# Reading a nanobody interface, variant by variant

The target is a DUF2963 domain-containing protein from Paulownia witches'-broom phytoplasma, possibly just one domain of it.

Target sequence: MYSYDGKTIYSITEYDSKTRNLIKKTLYYSNGKISYITEYNPQTGNEIKYIAYKKDGKTIDSIIEYDPQIENRTKYTLYNSDGTIKMVQTF

Starting nanobody: QVQLQESGGGLVQPGGSLRLSCAASGRTTNIERASWFRQAPGKEREFVAVAHVRTGITFYADSVQGRFTVSRDDAKNTVYLQMNSLKPEDTAVYYCAIEQLINLREVAFYWGQGTQVTVSA

In silico complex, binder last:
């Protein structure tokens, strides 16, 4: 399912072909530059990854990734733009 | 459904401060992100700041890093944007947005109506 916020921001939503559940949402500015991407577990609906982009819409700013072995999403890793770990936290 | 109500905009001199509020009401469960965007006349709406609800992690556009702070009061379902050291370039309509996970197939994205911030001498 696609959604559009009107003037300046829109998104493209992608679905798993087997379950038809959410797997990915990409948020774009109206000029086509990516703002961020979210990824979902199609079995639970939970967000499992968030990828923020820099203003250029090409360079990754940061990534948040939830531990796939912890289904209630209480452990995450925050990555720097170069792919190195910035933080690992359990809460 | 979620309704967003923004407040706190106004006219301020360069170097001044403002605090914007965005109150969310209605079905407010499973909010994943609360964010601020802004749009100046004749320009595209741009990202300002985001708070990730589960982790408390915040991100800021480079242009506001160190000057703006996004925060949340979960009990009031309200997100704030504290804007310090304001510059004329910060003049824009500021929009709050929330992203809510509804079910396995639906993520809802809600916008407020916007509040005007004007920074001029």
């Amino acid at each position: 399912m696609y959604s559009y916020d009107g003037k300046t921001i829109y998104s493209i939503t992608e679905y798993d072909s087997k379950t038809r559940n959410l797997i990915k949402k990409t948020l774009y500015y109206s000029n086509g530059k990516i703002s961020y991407i979210t990824e979902y577990n199609p079995q639970t609906g939970n967000e499992i990854k968030y990828i923020a982009y820099k203003k250029d819409g090409k360079t990754i700013d940061s990534i948040i990734e939830y531990d796939p072995q912890i289904e209630n999403r209480t452990k995450y890793t925050l990555y720097n733009s170069d792919g190195t770990i910035k933080m690992v936290q359990t809460f | 459904q979620v309704q967003l109500q923004e407040s706190g905009g106004g006219l301020v001199q360069p170097g001044g401060s403002l605090r914007l509020s965005c109150a969310a009401s209605g079905r407010t469960t499973n909010i994943e992100r609360a964010s601020w965007f802004r749009q100046a006349p004749g320009k595209e709406r741009e990202f300002v700041a985001v708070a990730h609800v589960r982790t408390g992690i915040t991100f800021y556009a480079d242009s506001v890093q160190g000057r703006f702070t996004v925060s949340r009061d979960d009990a009031k379902n309200t997100v704030y944007l504290q804007m310090n050291s304001l510059k004329p370039e910060d003049t824009a309509v500021y929009y709050c947005a929330i992203e809510q996970l509804i079910n396995l197939r639906e993520v809802a994205f809600y916008w407020g109506q916007g509040t005007q911030v004007t920074v001029s001498a």

The nanobody lies across the target's tyrosine-rich strands and adjoining loops. Its CDR2 loop covers target Tyr50, Ile64, Tyr66 and Phe91, while CDR3 reaches Lys25, Tyr40 and the loop around Asn21. CDR1 sits near target Glu47, and the framework meets Ile9.

All structures and binding changes here come from a computational model of the interface, not from measurement. Numbering is sequential along each chain, rather than following an antibody scheme. Mutations are always in the binder, and each variant is made from and compared with the best design so far.

## Variant 1

What does T55P do in CDR2?

Prediction: The mutation is severely damaging. Binder Thr55 rests against target Tyr66, Tyr76 and Phe91, but with proline the model cannot place the nanobody reliably. Proline restricts the backbone, which this version of the loop may not accommodate.

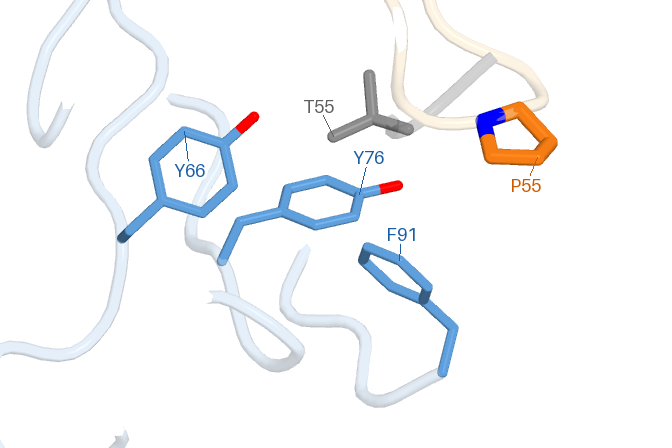
T55P laid onto the earlier pose, with the old side chain in gray, the new in orange, and target Tyr66, Tyr76 and Phe91 in blue. In every panel, a dashed line is a polar contact in that particular model; some don't hold up in repeat predictions, and the text doesn't count them.

## Variant 2

How do F59L in CDR2 and E99G in CDR3 fare?

Prediction: Together they are highly damaging, leaving no dependable pose. Binder Phe59 covers target Tyr50, Ser62, Ile64 and Leu78, while binder Glu99 forms a salt bridge with target Lys25 and a hydrogen bond with Tyr36. Leucine is smaller and glycine has no side chain, so either could be responsible.

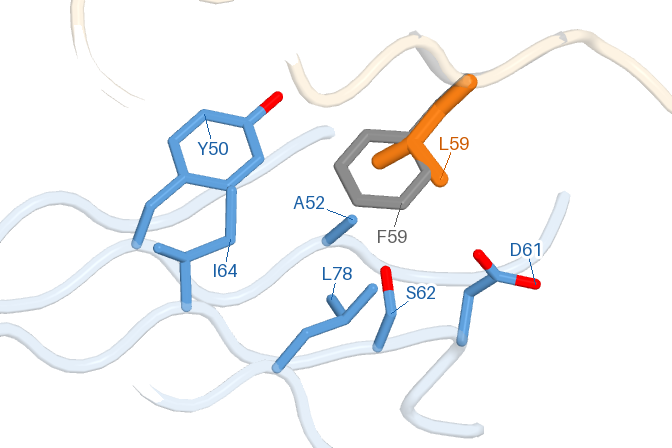
F59L laid onto the earlier pose, near target Tyr50, Ser62, Ile64 and Leu78.

## Variant 3

What if T55P accompanies L101F and L104Q in CDR3?

Prediction: The combination is very damaging, and its placement is uncertain. Originally, binder Leu101 lies against target Tyr40, and binder Leu104 against target Asn21 and Thr44. Since T55P alone has the same effect, this says little about the CDR3 mutations.

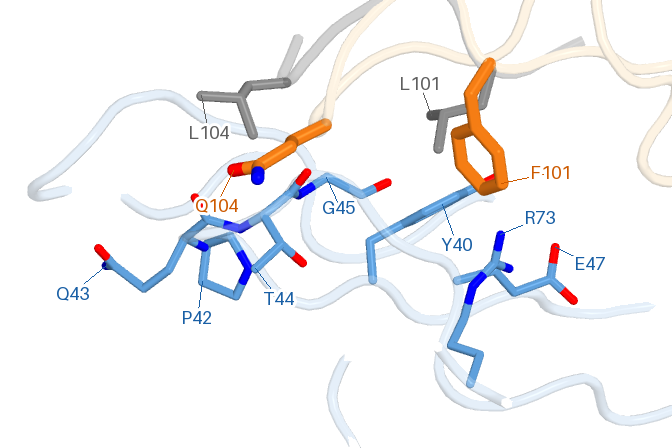
L104Q and L101F laid onto the earlier pose, near target Tyr40, Thr44 and Gly45.

## Variant 4

What comes of V50K in CDR2 with E99T and R105W in CDR3?

Prediction: Heavy damage follows, with no trustworthy pose. Binder Val50 only grazes target Tyr50, but threonine cannot make Glu99's salt bridge, and tryptophan offers fewer hydrogen-bond donors than Arg105. The three effects cannot be separated.

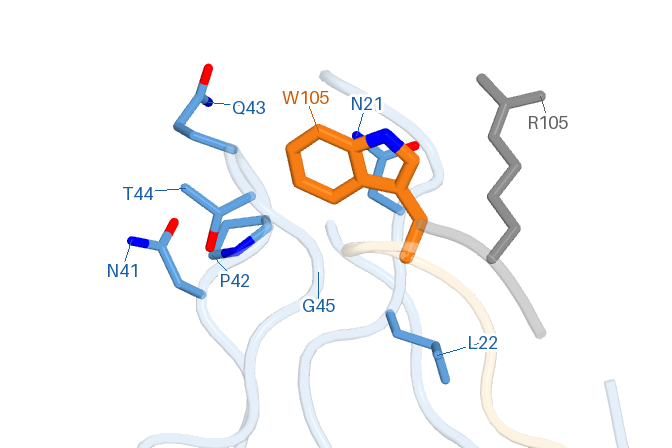
R105W laid onto the earlier pose, near target Asn21 and Leu22.

## Variant 5

What does R105T do alone?

Prediction: This mutation is strongly damaging. Binder Arg105 hydrogen-bonds to target Asn21 and the backbone of Thr19 and Arg20. Threonine is probably too short to do the same, and the pose becomes unreliable.

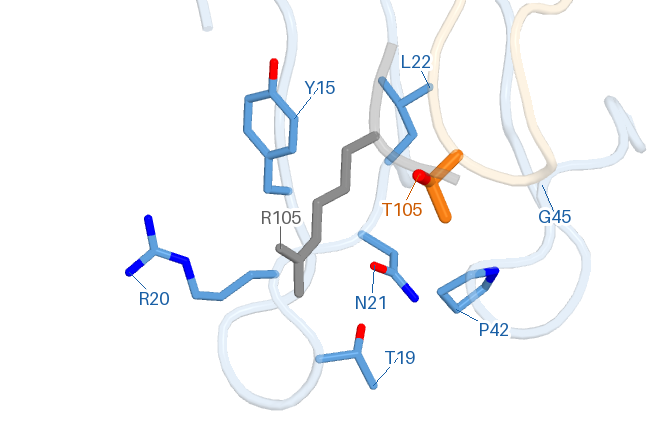
R105T laid onto the earlier pose, near target Thr19, Arg20 and Asn21.

## Variant 6

And E99L alone?

Prediction: Leucine is severely damaging, and the model finds no convincing pose. Though similar in size to glutamate, it cannot pair with target Lys25 or hydrogen-bond to Tyr36. Glycine and threonine also lack the charge, suggesting that this site needs an acid.

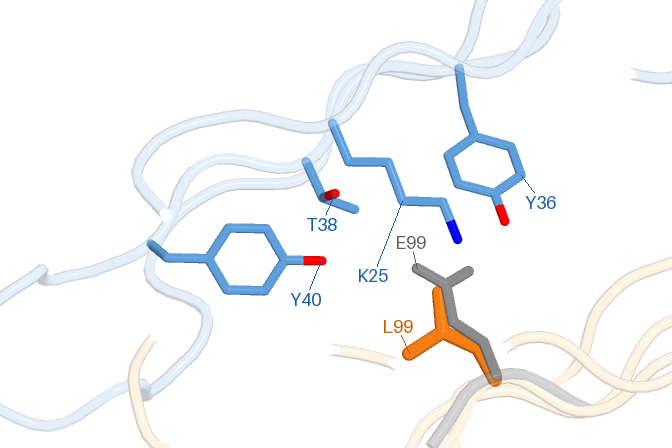
E99L laid onto the earlier pose, near target Lys25 and Tyr36.

## Variant 7

How does F59R fare in CDR2?

Prediction: Arginine is advantageous and is carried forward. Binder Arg59 gives up phenylalanine's broad contact and leans on target Ala52. Elsewhere, binder Arg33 gains a hydrogen bond to target Thr38 and binder Ile57 reaches target Phe91, while binder Glu32 loses its salt bridge to target Arg73. These exchanges do not clearly explain the gain.

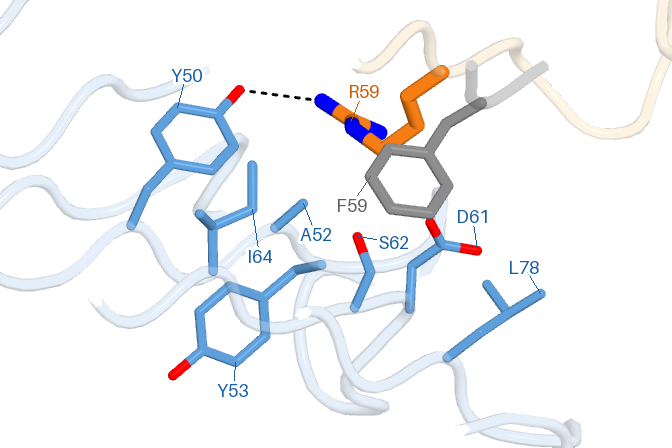
F59R beside target Tyr50, Ala52 and Asp61.

## Variant 8

What happens with I57Q in CDR2 and L104Y in CDR3?

Prediction: The pair is damaging. Binder Gln57 keeps target Ile64 and hydrogen-bonds to Arg73, but loses isoleucine's contact with Tyr76 and Phe91. Binder Tyr104 adds a hydrogen bond to target Thr44's backbone, while neighboring Arg105 lets go of target Asn21. The new polar contacts may not repay those losses.

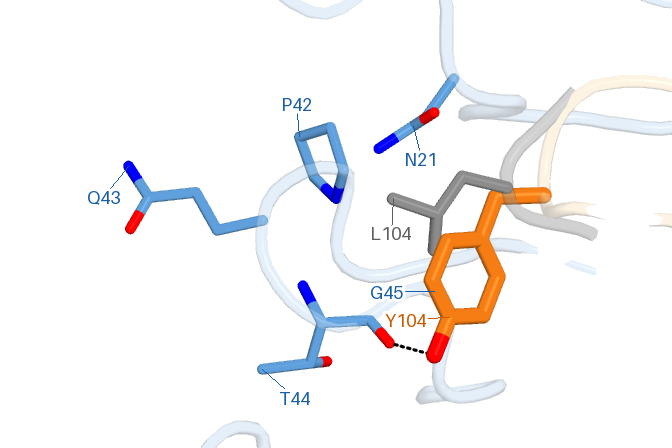
L104Y beside target Asn21, Thr44 and Gly45.

## Variant 9

What about V50L in CDR2 with L104N in CDR3?

Prediction: These mutations prove damaging in the model. Binder Leu50 only brushes the target. Binder Asn104 keeps the backbone hydrogen bond with target Leu22 but trades Thr44 for Gly45. Binder Arg105 gains a bond to target Tyr15 and loses contacts with Thr19 and Arg20. That shift may matter, though neither mutation is isolated.

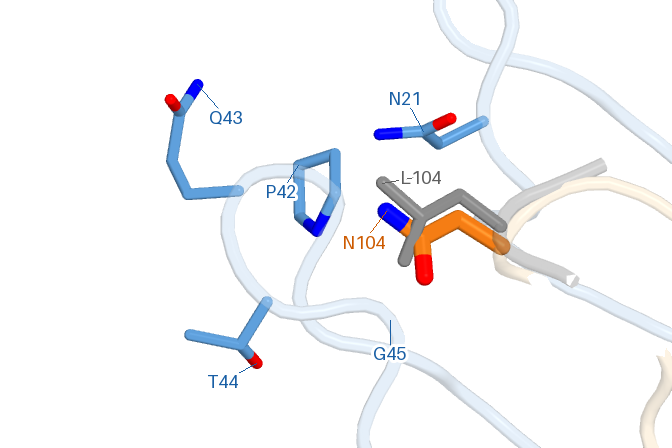
L104N beside target Asn21, Thr44 and Gly45.

## Variant 10

How do E32R in CDR1 and L101I in CDR3 affect the design?

Prediction: The pair is advantageous, and both mutations are kept. Binder Glu32 sits near the like-charged target Glu47, whereas Arg32 rests against it, plausibly relieving repulsion. Binder position 101 moves from target Gly45 to Tyr40. Either change could contribute.

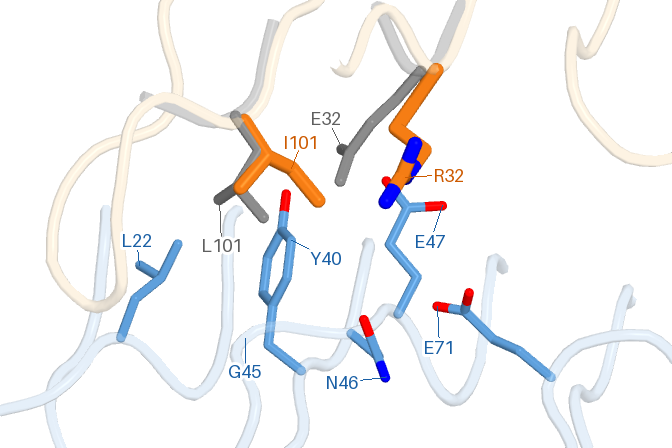
L101I and E32R with target Tyr40, Gly45 and Glu47.

## Variant 11

What does T55P do in this background?

Prediction: It is tolerated, making little difference, and is not kept. Threonine's contacts with target Tyr66 and Thr74 give way to a light touch on Phe91. Possibly in compensation, binder Arg54 settles against target Thr74 and Phe91, and binder Arg32 forms a salt bridge with target Glu47. The contrast with variant 1 shows how much background matters.

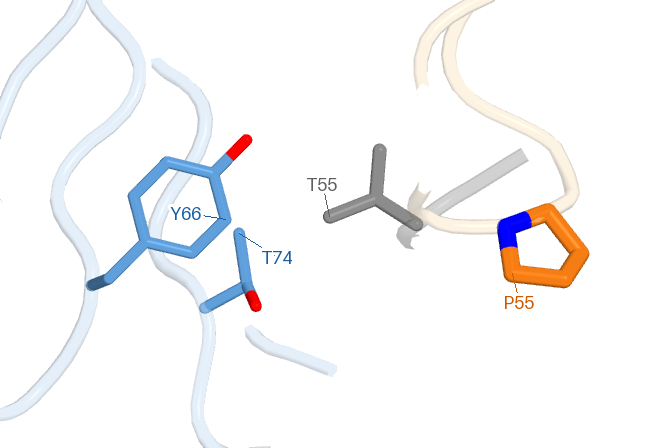
T55P beside target Tyr66 and Thr74.

## Variant 12

What if T55P comes with G56N in CDR2 and I101R in CDR3?

Prediction: The trio is advantageous and becomes the best design so far. Binder Pro55 now nestles among target Ile64, Tyr66, Thr74 and Phe91, a largely nonpolar patch suited to its ring. Binder Arg101 keeps target Tyr40 and adds a hydrogen bond to Gly45's backbone. Binder position 56 makes no steady contact before or after.

Salt bridges also form from binder Arg32 to target Glu47 and from binder Asp62 to target Lys54. Proline alone is neutral, so the gain seems to need at least one of the other mutations.

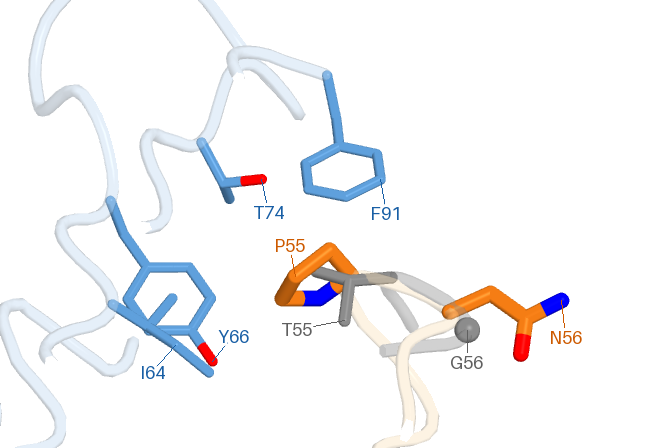
T55P and G56N with target Ile64, Tyr66, Thr74 and Phe91.

## Variant 13

What follows from P55T in CDR2 with R105L in CDR3?

Prediction: The result is damaging. Binder Thr55 keeps target Tyr66 and gains Arg73, but leaves Ile64, Thr74 and Phe91. Binder Leu105 removes a like-charge pairing with target Arg20, yet loses the hydrogen bond to its backbone and only skims that loop. This fits variant 5, though either mutation could contribute.

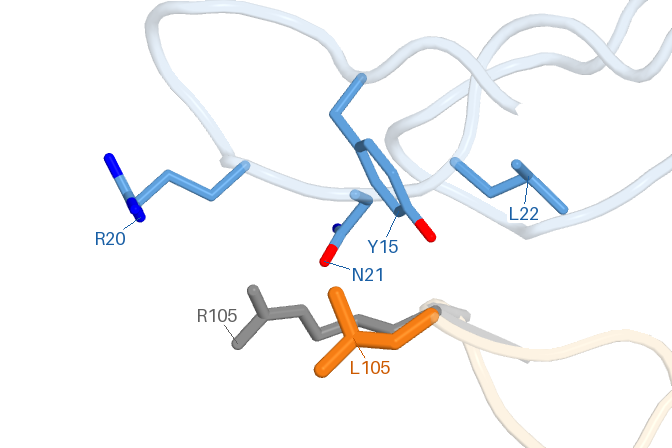
R105L beside target Arg20, Asn21 and Leu22.

## Variant 14

How does R33D in CDR1 combine with P55G and R59H in CDR2?

Prediction: The three are severely damaging. Binder Asp33 turns a salt bridge with target Glu47 into likely repulsion, and neighboring Arg32 loses its bridge there too. Binder Gly55 has no steady contact. Binder His59 still touches target Asp61, but lacks the salt bridge Arg59 makes in the best design so far.

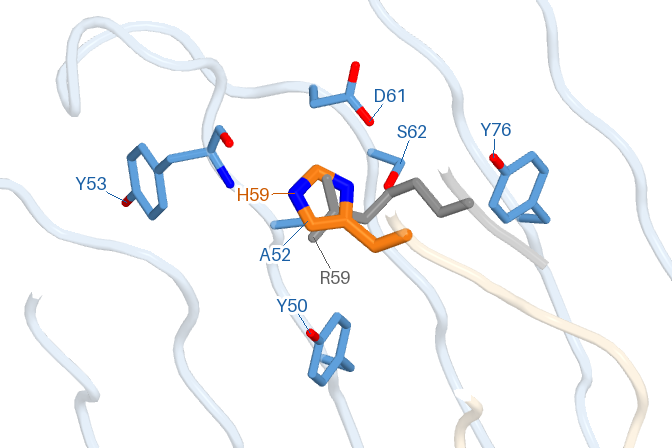
R59H beside target Ala52 and Asp61.

## Variant 15

What does P55G do by itself?

Prediction: Glycine is damaging, though less so than the previous trio. It leaves proline's patch and merely grazes target Arg73, while binder Ile57 loses target Tyr76 and Phe91. A missing side chain and a more flexible backbone probably unsettle the loop.

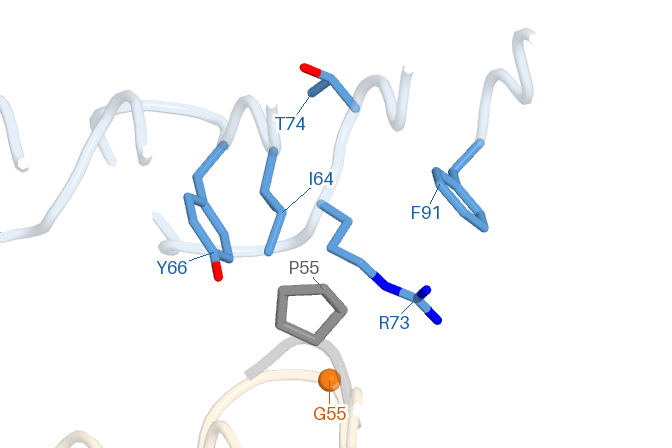
P55G near target Ile64, Tyr66, Arg73 and Phe91.

## Variant 16

How does P55A compare?

Prediction: Alanine is tolerated, with essentially no change, so proline stays. Binder Ala55 loses target Thr74 and Phe91 but retains Ile64 and Tyr66, and adds a backbone hydrogen bond with Arg73. A methyl group appears to be enough in this background.

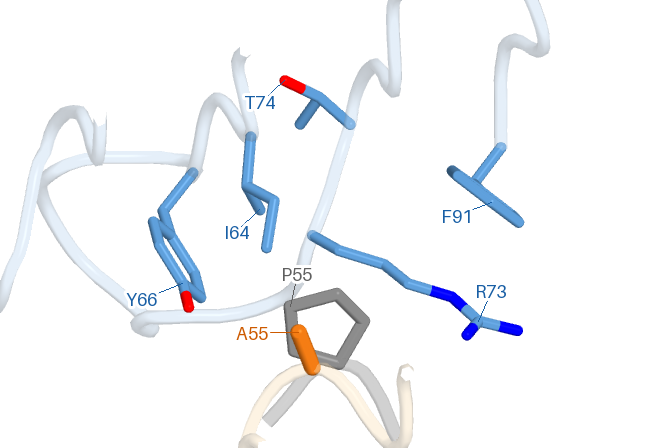
P55A beside target Ile64, Tyr66 and Arg73.

## The resulting design

Variant 12 is the best overall, differing from the start by E32R, T55P, G56N, F59R and L101R. It is predicted to bind far better than the starting nanobody, with a confidently modelled interface.

Final sequence: QVQLQESGGGLVQPGGSLRLSCAASGRTTNIRRASWFRQAPGKEREFVAVAHVRPNITRYADSVQGRFTVSRDDAKNTVYLQMNSLKPEDTAVYYCAIEQRINLREVAFYWGQGTQVTVSA

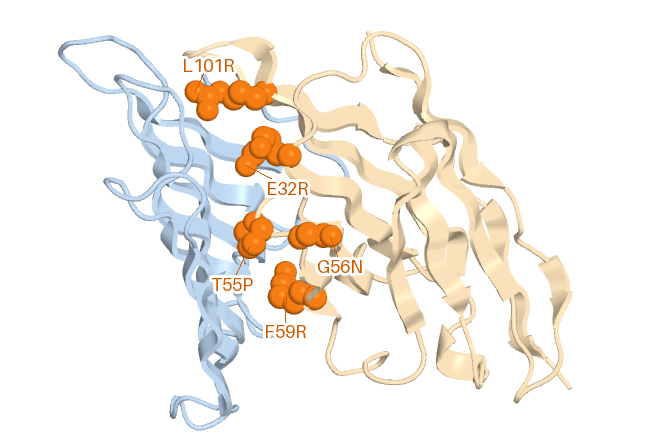
The final complex, with the target in pale blue, the binder in pale orange and the changed side chains as orange spheres.

## What this target wants

The clearest predicted preferences lie in CDR3: glutamate at binder position 99 for target Lys25 and Tyr36, and arginine at 105 for the backbone around target Arg20. Arginine also suits binder position 59, beside target Ala52 and Asp61.

With evidence only from combined mutations, the predictions favor arginines at binder 32 and 33 facing target Glu47, arginine at 101 over target Tyr40 and Gly45, and leucine at 104 beside target Asn21.

The target patch around Ile64, Tyr66 and Phe91 appears to suit compact nonpolar side chains: isoleucine at binder 57, and proline or alanine at 55, although proline is damaging in the starting background.

The predictions argue against removing the charge at binder 99, shortening Arg105, using glycine at 55 or, less certainly, placing an acid opposite target Glu47.